The target is a response regulator receiver domain-containing protein.

Target sequence: MELRCLIVDDSPHFLAAARGLLEREGMRVVAVASNGDDAVRLVVELGPDVTLVDIDLGQESGFDVVRRLTSETGLAPATVIVVSTHAEEDYADRISASRVAGFLPKTRLSVPAIRDVLGLTA

Starting minibinder sequence: MSRRERRELIDELKVILMLLARAAAEDERVARYYVREISKATTYKGVRRMAERMLREIKFNSEELKKQKDEVLDLLEYYEELLEEDDDDD

This is the structural model for those sequences.
């Protein structure tokens, strides 16, 4: 089953690199967003299967964007993965409170890693 | 800028480069080499040196990959002004 992915990150260079890698590994990246407003709009429009949200979105917290996505669009938190250059333990309480599927360090981003966090097996 | 902010920018650059190496290299051994070497680098100059080697060695064969290469070259110029380690060259 092909997963349809939205990536939310305020770095256009990260968005381009992540899209290129994930698509080479066989995931469809249906859109990218650089802020919470665009992310909300795109989730409604496209209905992604997985949404990757950077914790640090500049002027916004990725956790606030997750809260908006779940409350304003009905997106299931279990389909959201938060990503960061920082270690998971820096955010452990907030990750737990957000009820997202999990966390991935950006250096470990891959389609197999995303599937593992979502609890999907081949 | 602070030491923390500098480190964060270096770490962000490393992520972008490691993902690009994995996306662009036709030979997985080449991708693994650059991912490993970039991951080990601890200074901007070390990261830049490995990035420049990677961008020369890997063949960017699609229009999308060529665009990403050009954007990374622009990013390296931007980071050069922000992250260059201060040595008194005088």
């Amino acid at each position: 089953m092909e997963l349809r992915c939205l990536i939310v990150d305020d770095s256009p260079h990260f968005l381009a690199a992540a899209r290129g890698l994930l698509e080479r590994e066989g995931m469809r990246v249906v859109a990218v967003a650089s802020n919470g407003d665009d992310a909300v709009r795109l989730v409604v429009e496209l209905g992604p299967d997985v949404t990757l949200v950077d914790i640090d979105l500049g002027q916004e917290s990725g956790f606030d964007v997750v809260r908006r996505l779940t409350s304003e669009t009905g997106l299931a938190p279990a389909t959201v993965i938060v990503v960061s250059t920082h270690a998971e333990e820096d955010y452990a309480d907030r990750i737990s409170a957000s009820r997202v599927a999990g966390f991935l360090p950006k250096t470990r981003l891959s389609v197999p890693a995303i599937r593992d966090v979502l609890g999907l097996t081949a | 800028m602070s030491r923390r902010e500098r480190r964060e920018l270096i770490d962000e650059l490393k992520v972008i480069l490691m993902l690009l190496a994995r996306a662009a290299a036709e030979d997985e051994r080449v991708a693994r080499y650059y991912v490993r070497e970039i991951s080990k680098a601890t200074t901007y100059k070390g990261v830049r040196r490995m990035a420049e080697r990677m961008l020369r060695e890997i063949k960017f064969n699609s229009e999308e990959l060529k665009k990403q290469k050009d954007e990374v070259l622009d990013l390296l110029e931007y980071y050069e002004e922000l992250l260059e380690e201060d040595d008194d060259d005088d």

All structures and effects on binding described here were predicted computationally, and none was measured.

## Val15 to Glu

The predicted effect of mutating binder Val15 to Glu was detrimental, so the starting design remained the reference, the best design so far. From helix 1, valine had packed against target Phe14 and Lys106, whereas glutamate lay against target Thr85 and Thr107. A longer, charged side chain probably suited this partly nonpolar site poorly, and it formed no compensating salt bridge with the lysine.

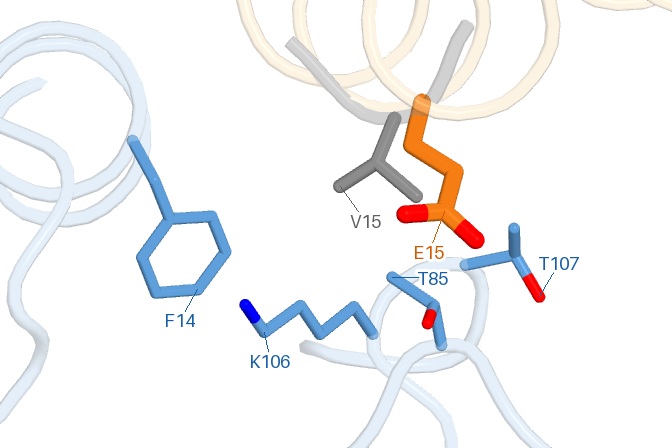
Val15 to Glu, with the old side chain in gray, the new one in orange, and target Phe14, Thr85, Lys106 and Thr107 in blue. Here and below, any dashes link polar atoms that lie close in one sampled model; the discussion ignores those that don't recur across predictions.

## Lys59 to Asp

The Lys59 to Asp mutant's computed affinity seemed about the same as that of the reference, and the mutation was not kept. Neither residue made lasting contact with the target from this binder loop, which probably explains why even a charge reversal mattered little.

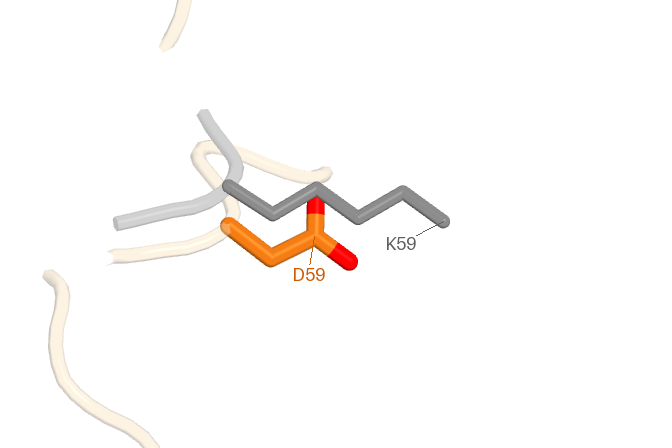
Lys59 to Asp, with no target residue near enough to be drawn.

## Glu8 to Arg

Glu8 to Arg was expected to weaken binding and was set aside. The glutamate, on binder helix 1, had rested against target His86, while arginine found no stable partner. Either that lost contact or the reversed charge may have been responsible.

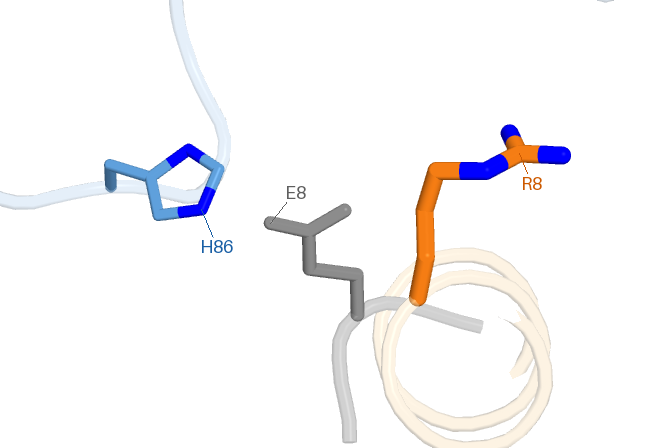
Glu8 to Arg, beside target His86.

## Leu19 to Phe

Put simply, Leu19 to Phe made the modelled binder stick far less tightly, and leucine stayed. From helix 1, it had fitted against target Phe14, Ala17 and Ala18. Phenylalanine also reached target Leu21, Lys106 and Leu109, but binder Ala25 lost its backbone hydrogen bond to target Arg24, and binder Gln68 left target Ala16. The ring was probably too bulky and displaced its surroundings: touching more residues need not mean fitting better.

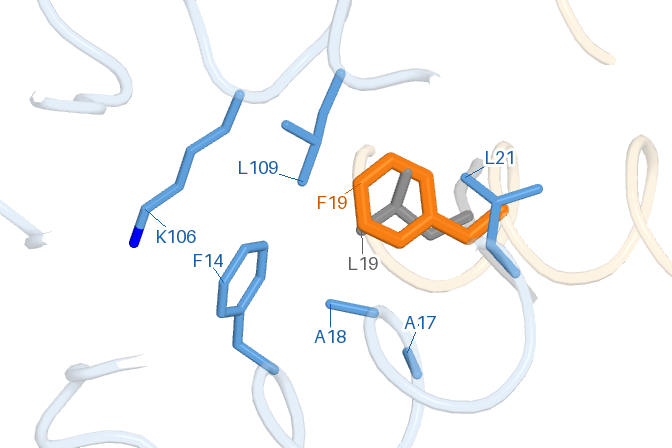
Leu19 to Phe, among target Phe14, Ala17, Ala18, Leu21, Lys106 and Leu109.

## Leu20 to Phe

The computed effect of Leu20 to Phe on binding was favorable, and this mutant became the reference. Leucine, on helix 1, had only grazed target Ala17, whereas phenylalanine packed against it. Elsewhere, binder Tyr78 gained contact with target His13, and binder Gln68 lost its packing with target Ala16. Alanine's small side chain plausibly left room for a ring, though the gain could also have come from the wider adjustment.

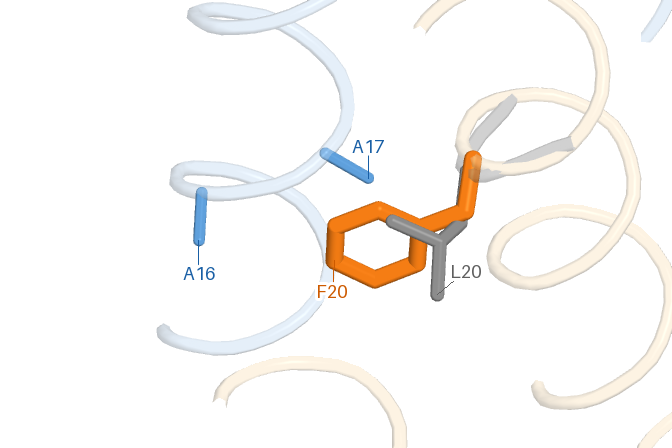
Leu20 to Phe, near target Ala16 and Ala17.

## Glu26 to Arg

The Glu26 to Arg mutant seemingly matched the new reference in predicted affinity and was not retained. Both residues merely brushed target Arg24 from a binder loop. Glutamate had made no salt bridge there, so there was probably little to lose.

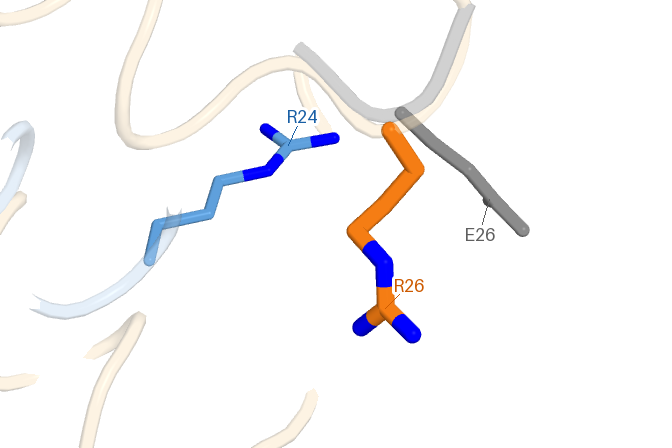
Glu26 to Arg, next to target Arg24.

## Arg22 to Ser

Arg22 to Ser was expected to weaken binding greatly and was rejected. This helix 1 arginine had packed against target Leu21, formed a salt bridge with target Glu25 and hydrogen-bonded to the backbone of target Leu109, while its own backbone bonded to target Arg24. Serine kept only a faint contact with Leu21. Binder Phe20 also lost its packing, and binder Ala25 its hydrogen bond. A short, neutral side chain presumably lacked both the reach and the charge needed here.

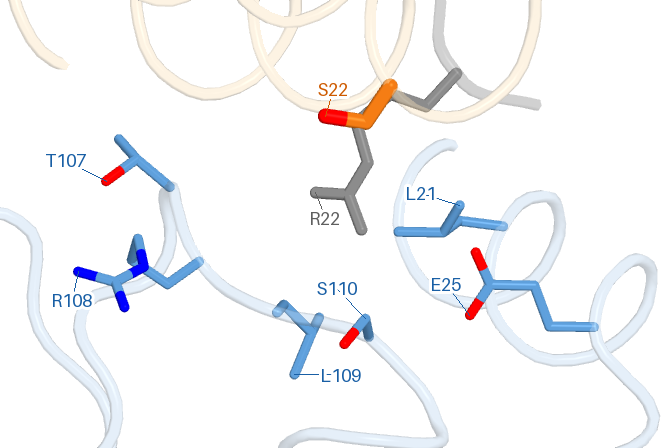
Arg22 to Ser, with target Leu21, Glu25, Thr107, Arg108, Leu109 and Ser110.

## Glu71 to Trp

In simple terms, Glu71 to Trp left the binder predicted to stick much as before, and it was not adopted. On helix 4, glutamate had lain against target Ala16. Tryptophan added target His13, but binder Phe20 came away from target Ala17. The extra aromatic surface apparently brought no net benefit.

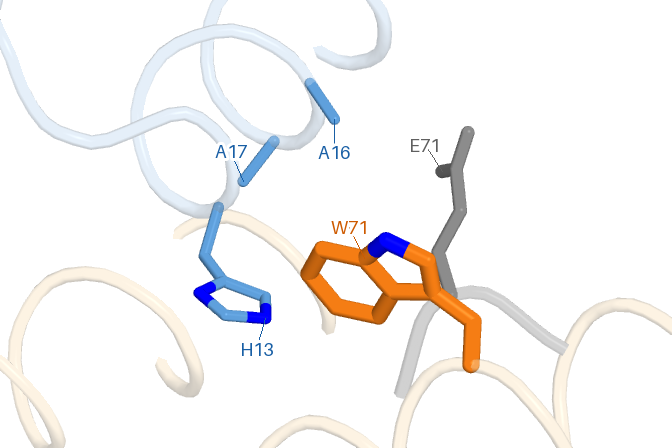
Glu71 to Trp, alongside target His13, Ala16 and Ala17.

## Leu75 to Asn

Leu75 to Asn had a detrimental effect on predicted binding and was discarded. Both helix 4 side chains packed against target His13, although binder Phe20 lost contact with target Ala17 in the mutant. Asparagine is close to leucine in size but polar, so the cost may have come from shielding its amide from water without providing a hydrogen bond to the target.

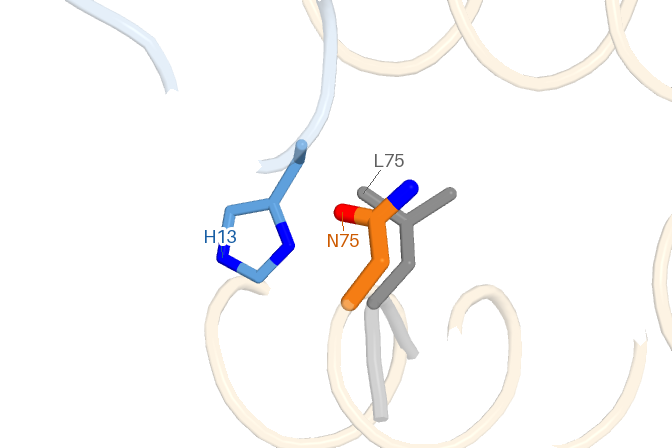
Leu75 to Asn, against target His13.

## Ala24 to Tyr

The Ala24 to Tyr mutant's modelled affinity appeared similar to that of the reference, which kept its alanine. At the end of helix 1, alanine had only skimmed target Arg24. Tyrosine reached target Gly20, while binder Phe20 separated from target Ala17, so the change may have amounted to an even trade.

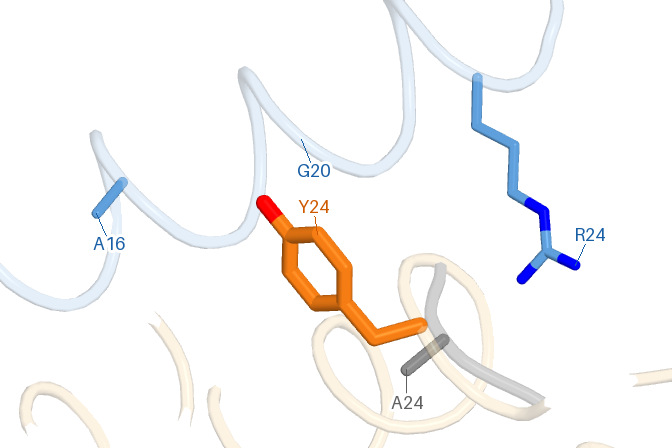
Ala24 to Tyr, near target Ala16, Gly20 and Arg24.

## Gln68 to His

Gln68 to His was expected to weaken binding and was not carried forward. From helix 4, glutamine had made only glancing contact with target Gly20, as histidine did with target Ala16. Binder Val15 gained packing with target Thr85, and binder Glu26 a backbone hydrogen bond to target Arg24, while binder Phe20 and Tyr78 parted from target Ala17 and His13, respectively. These mixed changes gave no clear explanation for the decline.

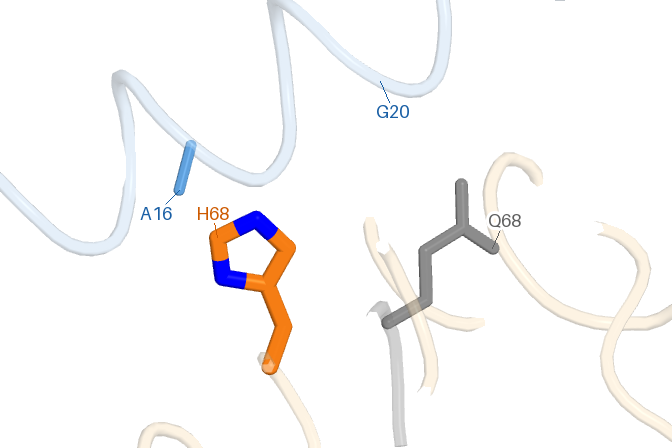
Gln68 to His, with target Ala16 and Gly20.

## Val15 to Thr

Put simply, Val15 to Thr left the modelled binder holding about as tightly as before, and valine stayed. Threonine kept target Lys106, gave up target Phe14 and picked up target Thr85 and Thr107, while binder Phe20 gained target Ala16. Glutamate at this position had also lost Phe14, so its penalty more likely reflected charge or length. Threonine is uncharged and shaped much like valine.

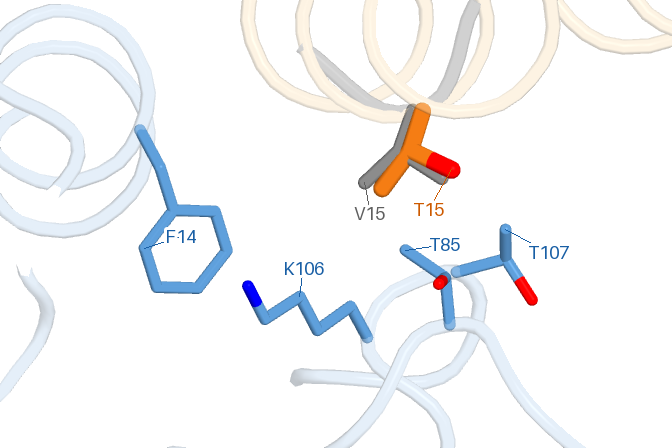
Val15 to Thr, among target Phe14, Thr85, Lys106 and Thr107.

## Tyr78 to Glu

The predicted effect of Tyr78 to Glu on binding was roughly neutral, and the reference stood. On helix 4, tyrosine's packing against target His13 gave way to a hydrogen bond with the same residue. Binder Glu26 gained a backbone hydrogen bond to target Arg24, and binder Phe20 left target Ala17. Histidine is both aromatic and polar, which may have let it accept either partner.

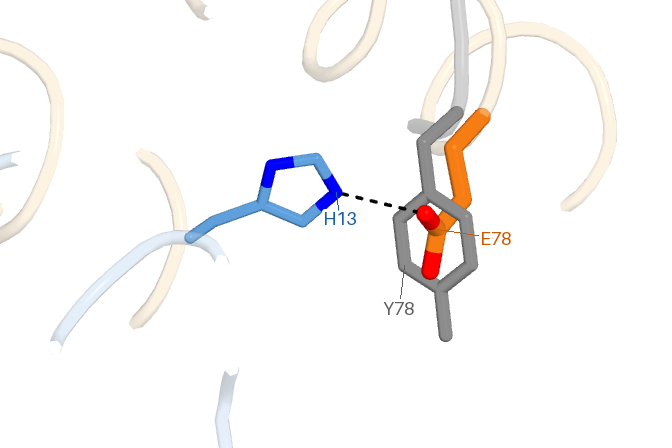
Tyr78 to Glu, beside target His13.

## Arg22 to Met

The Arg22 to Met mutant's computed affinity seemed far lower than that of the reference, so arginine remained. Methionine preserved the packing with target Leu21 and the backbone bond to target Arg24. It lost the salt bridge to target Glu25 and the hydrogen bond to target Leu109, and binder Phe20 slipped off target Ala17. Together with the serine mutant, this suggested that arginine's charged tip mattered in a way that a long nonpolar chain could not replace.

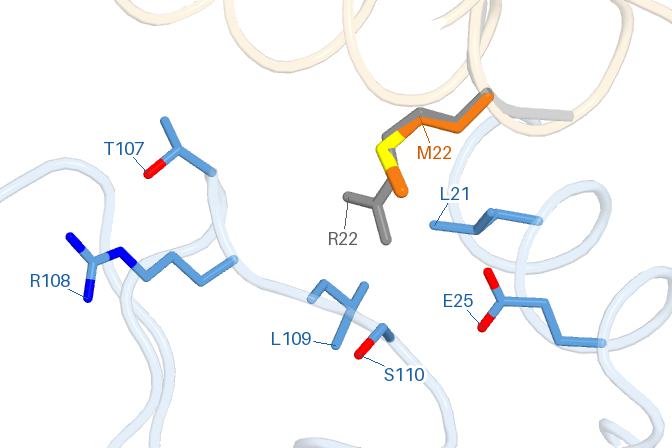
Arg22 to Met, with target Leu21, Glu25, Thr107, Arg108, Leu109 and Ser110.

## Leu75 to Ala

Leu75 to Ala was expected to improve binding, and this mutant, which also carried Phe20, became the reference. Alanine still packed against target His13, so the contacts alone did not explain the gain. A small nonpolar residue may have eased crowding without the polarity of asparagine. Binder Phe20 lost target Ala17 here too, making that loss a doubtful explanation for earlier declines.

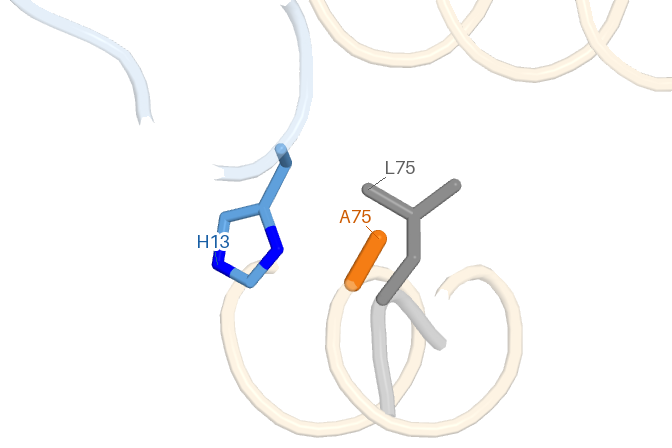
Leu75 to Ala, against target His13.

## Met18 to Gln

In short, Met18 to Gln left the binder predicted to stick about as well as before, and methionine was kept. From helix 1, it had packed against target Thr107, which glutamine scarcely reached. That packing probably contributed little.

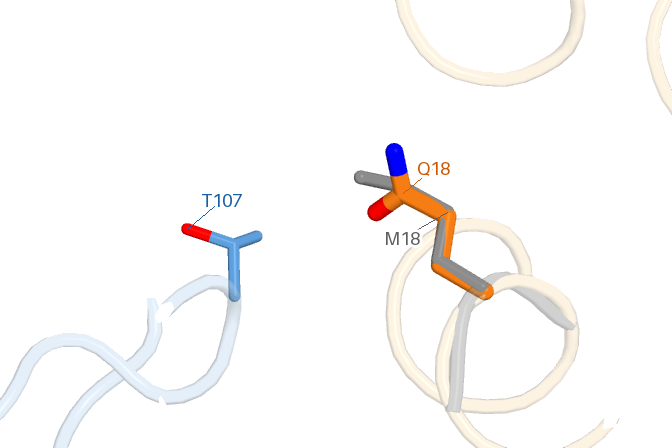
Met18 to Gln, next to target Thr107.

## Glu26 to Pro

The computed effect of Glu26 to Pro on binding was essentially neutral, and the mutation was not kept. Glutamate had lightly touched target Arg24, and proline made no persistent contact. As with arginine earlier, this loop position seemed tolerant, even of a residue that restricts the backbone.

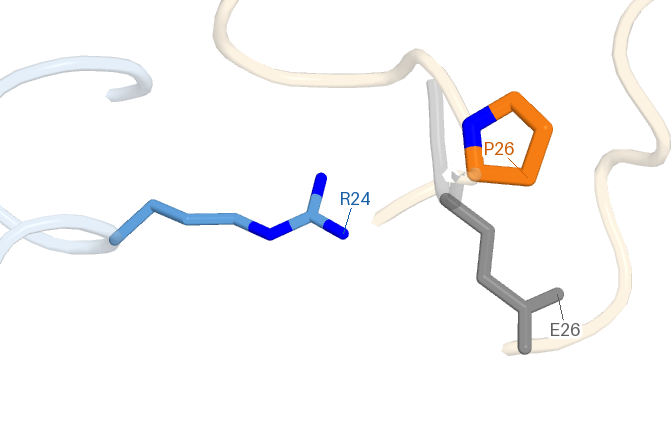
Glu26 to Pro, near target Arg24.

## Glu71 to Asp

Seemingly, the Glu71 to Asp mutant's predicted affinity was about that of the reference, which stayed unchanged. Aspartate kept both the negative charge and the packing against target Ala16. Taken with the tryptophan mutant, this suggested that side-chain size mattered little here.

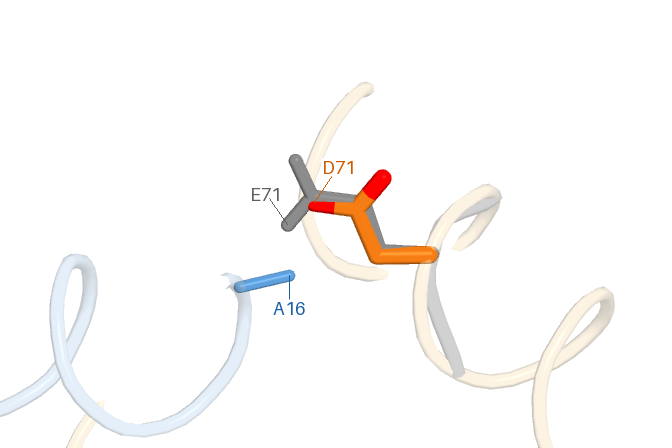
Glu71 to Asp, beside target Ala16.

## What the target wants from a binder

The best design carried Leu20 to Phe and Leu75 to Ala. It was predicted to bind far better than the starting design, and its interface was modelled with confidence.

Final sequence: MSRRERRELIDELKVILMLFARAAAEDERVARYYVREISKATTYKGVRRMAERMLREIKFNSEELKKQKDEVLDALEYYEELLEEDDDDD

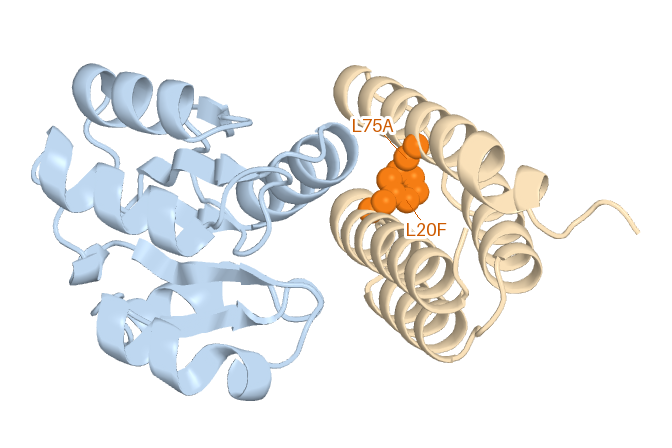
The final complex, with the target in pale blue, the binder in pale orange, and the mutated binder side chains Phe20 and Ala75 as orange spheres.

Binder helix 1 carried most of the modelled interface. Its Val15, Ile16 and Leu19 gathered around target Phe14, and its Arg22 linked target Leu21, Glu25 and Leu109. The backbones of binder Arg22, Ala23 and Ala25 hydrogen-bonded to target Arg24. From binder helix 4, Glu71 met target Ala16, while Ala75 and Tyr78 lay against target His13. Binder Ile16, Ala23 and Ala25 were never varied, so their preferences remained unknown.

On the binder, the predictions favored arginine at 22, leucine rather than an aromatic ring at 19, and a compact, uncharged residue such as valine or threonine at 15. They favored small, nonpolar alanine at 75 and phenylalanine at 20, although that ring made no steady target contact in the final model. Positions 18, 24, 26, 59, 71 and 78 tolerated the substitutions tried. The predictions argued against glutamate at 15, arginine at 8, histidine at 68 and asparagine at 75, and most strongly against adding bulk at 19 or removing the long, positively charged side chain at 22.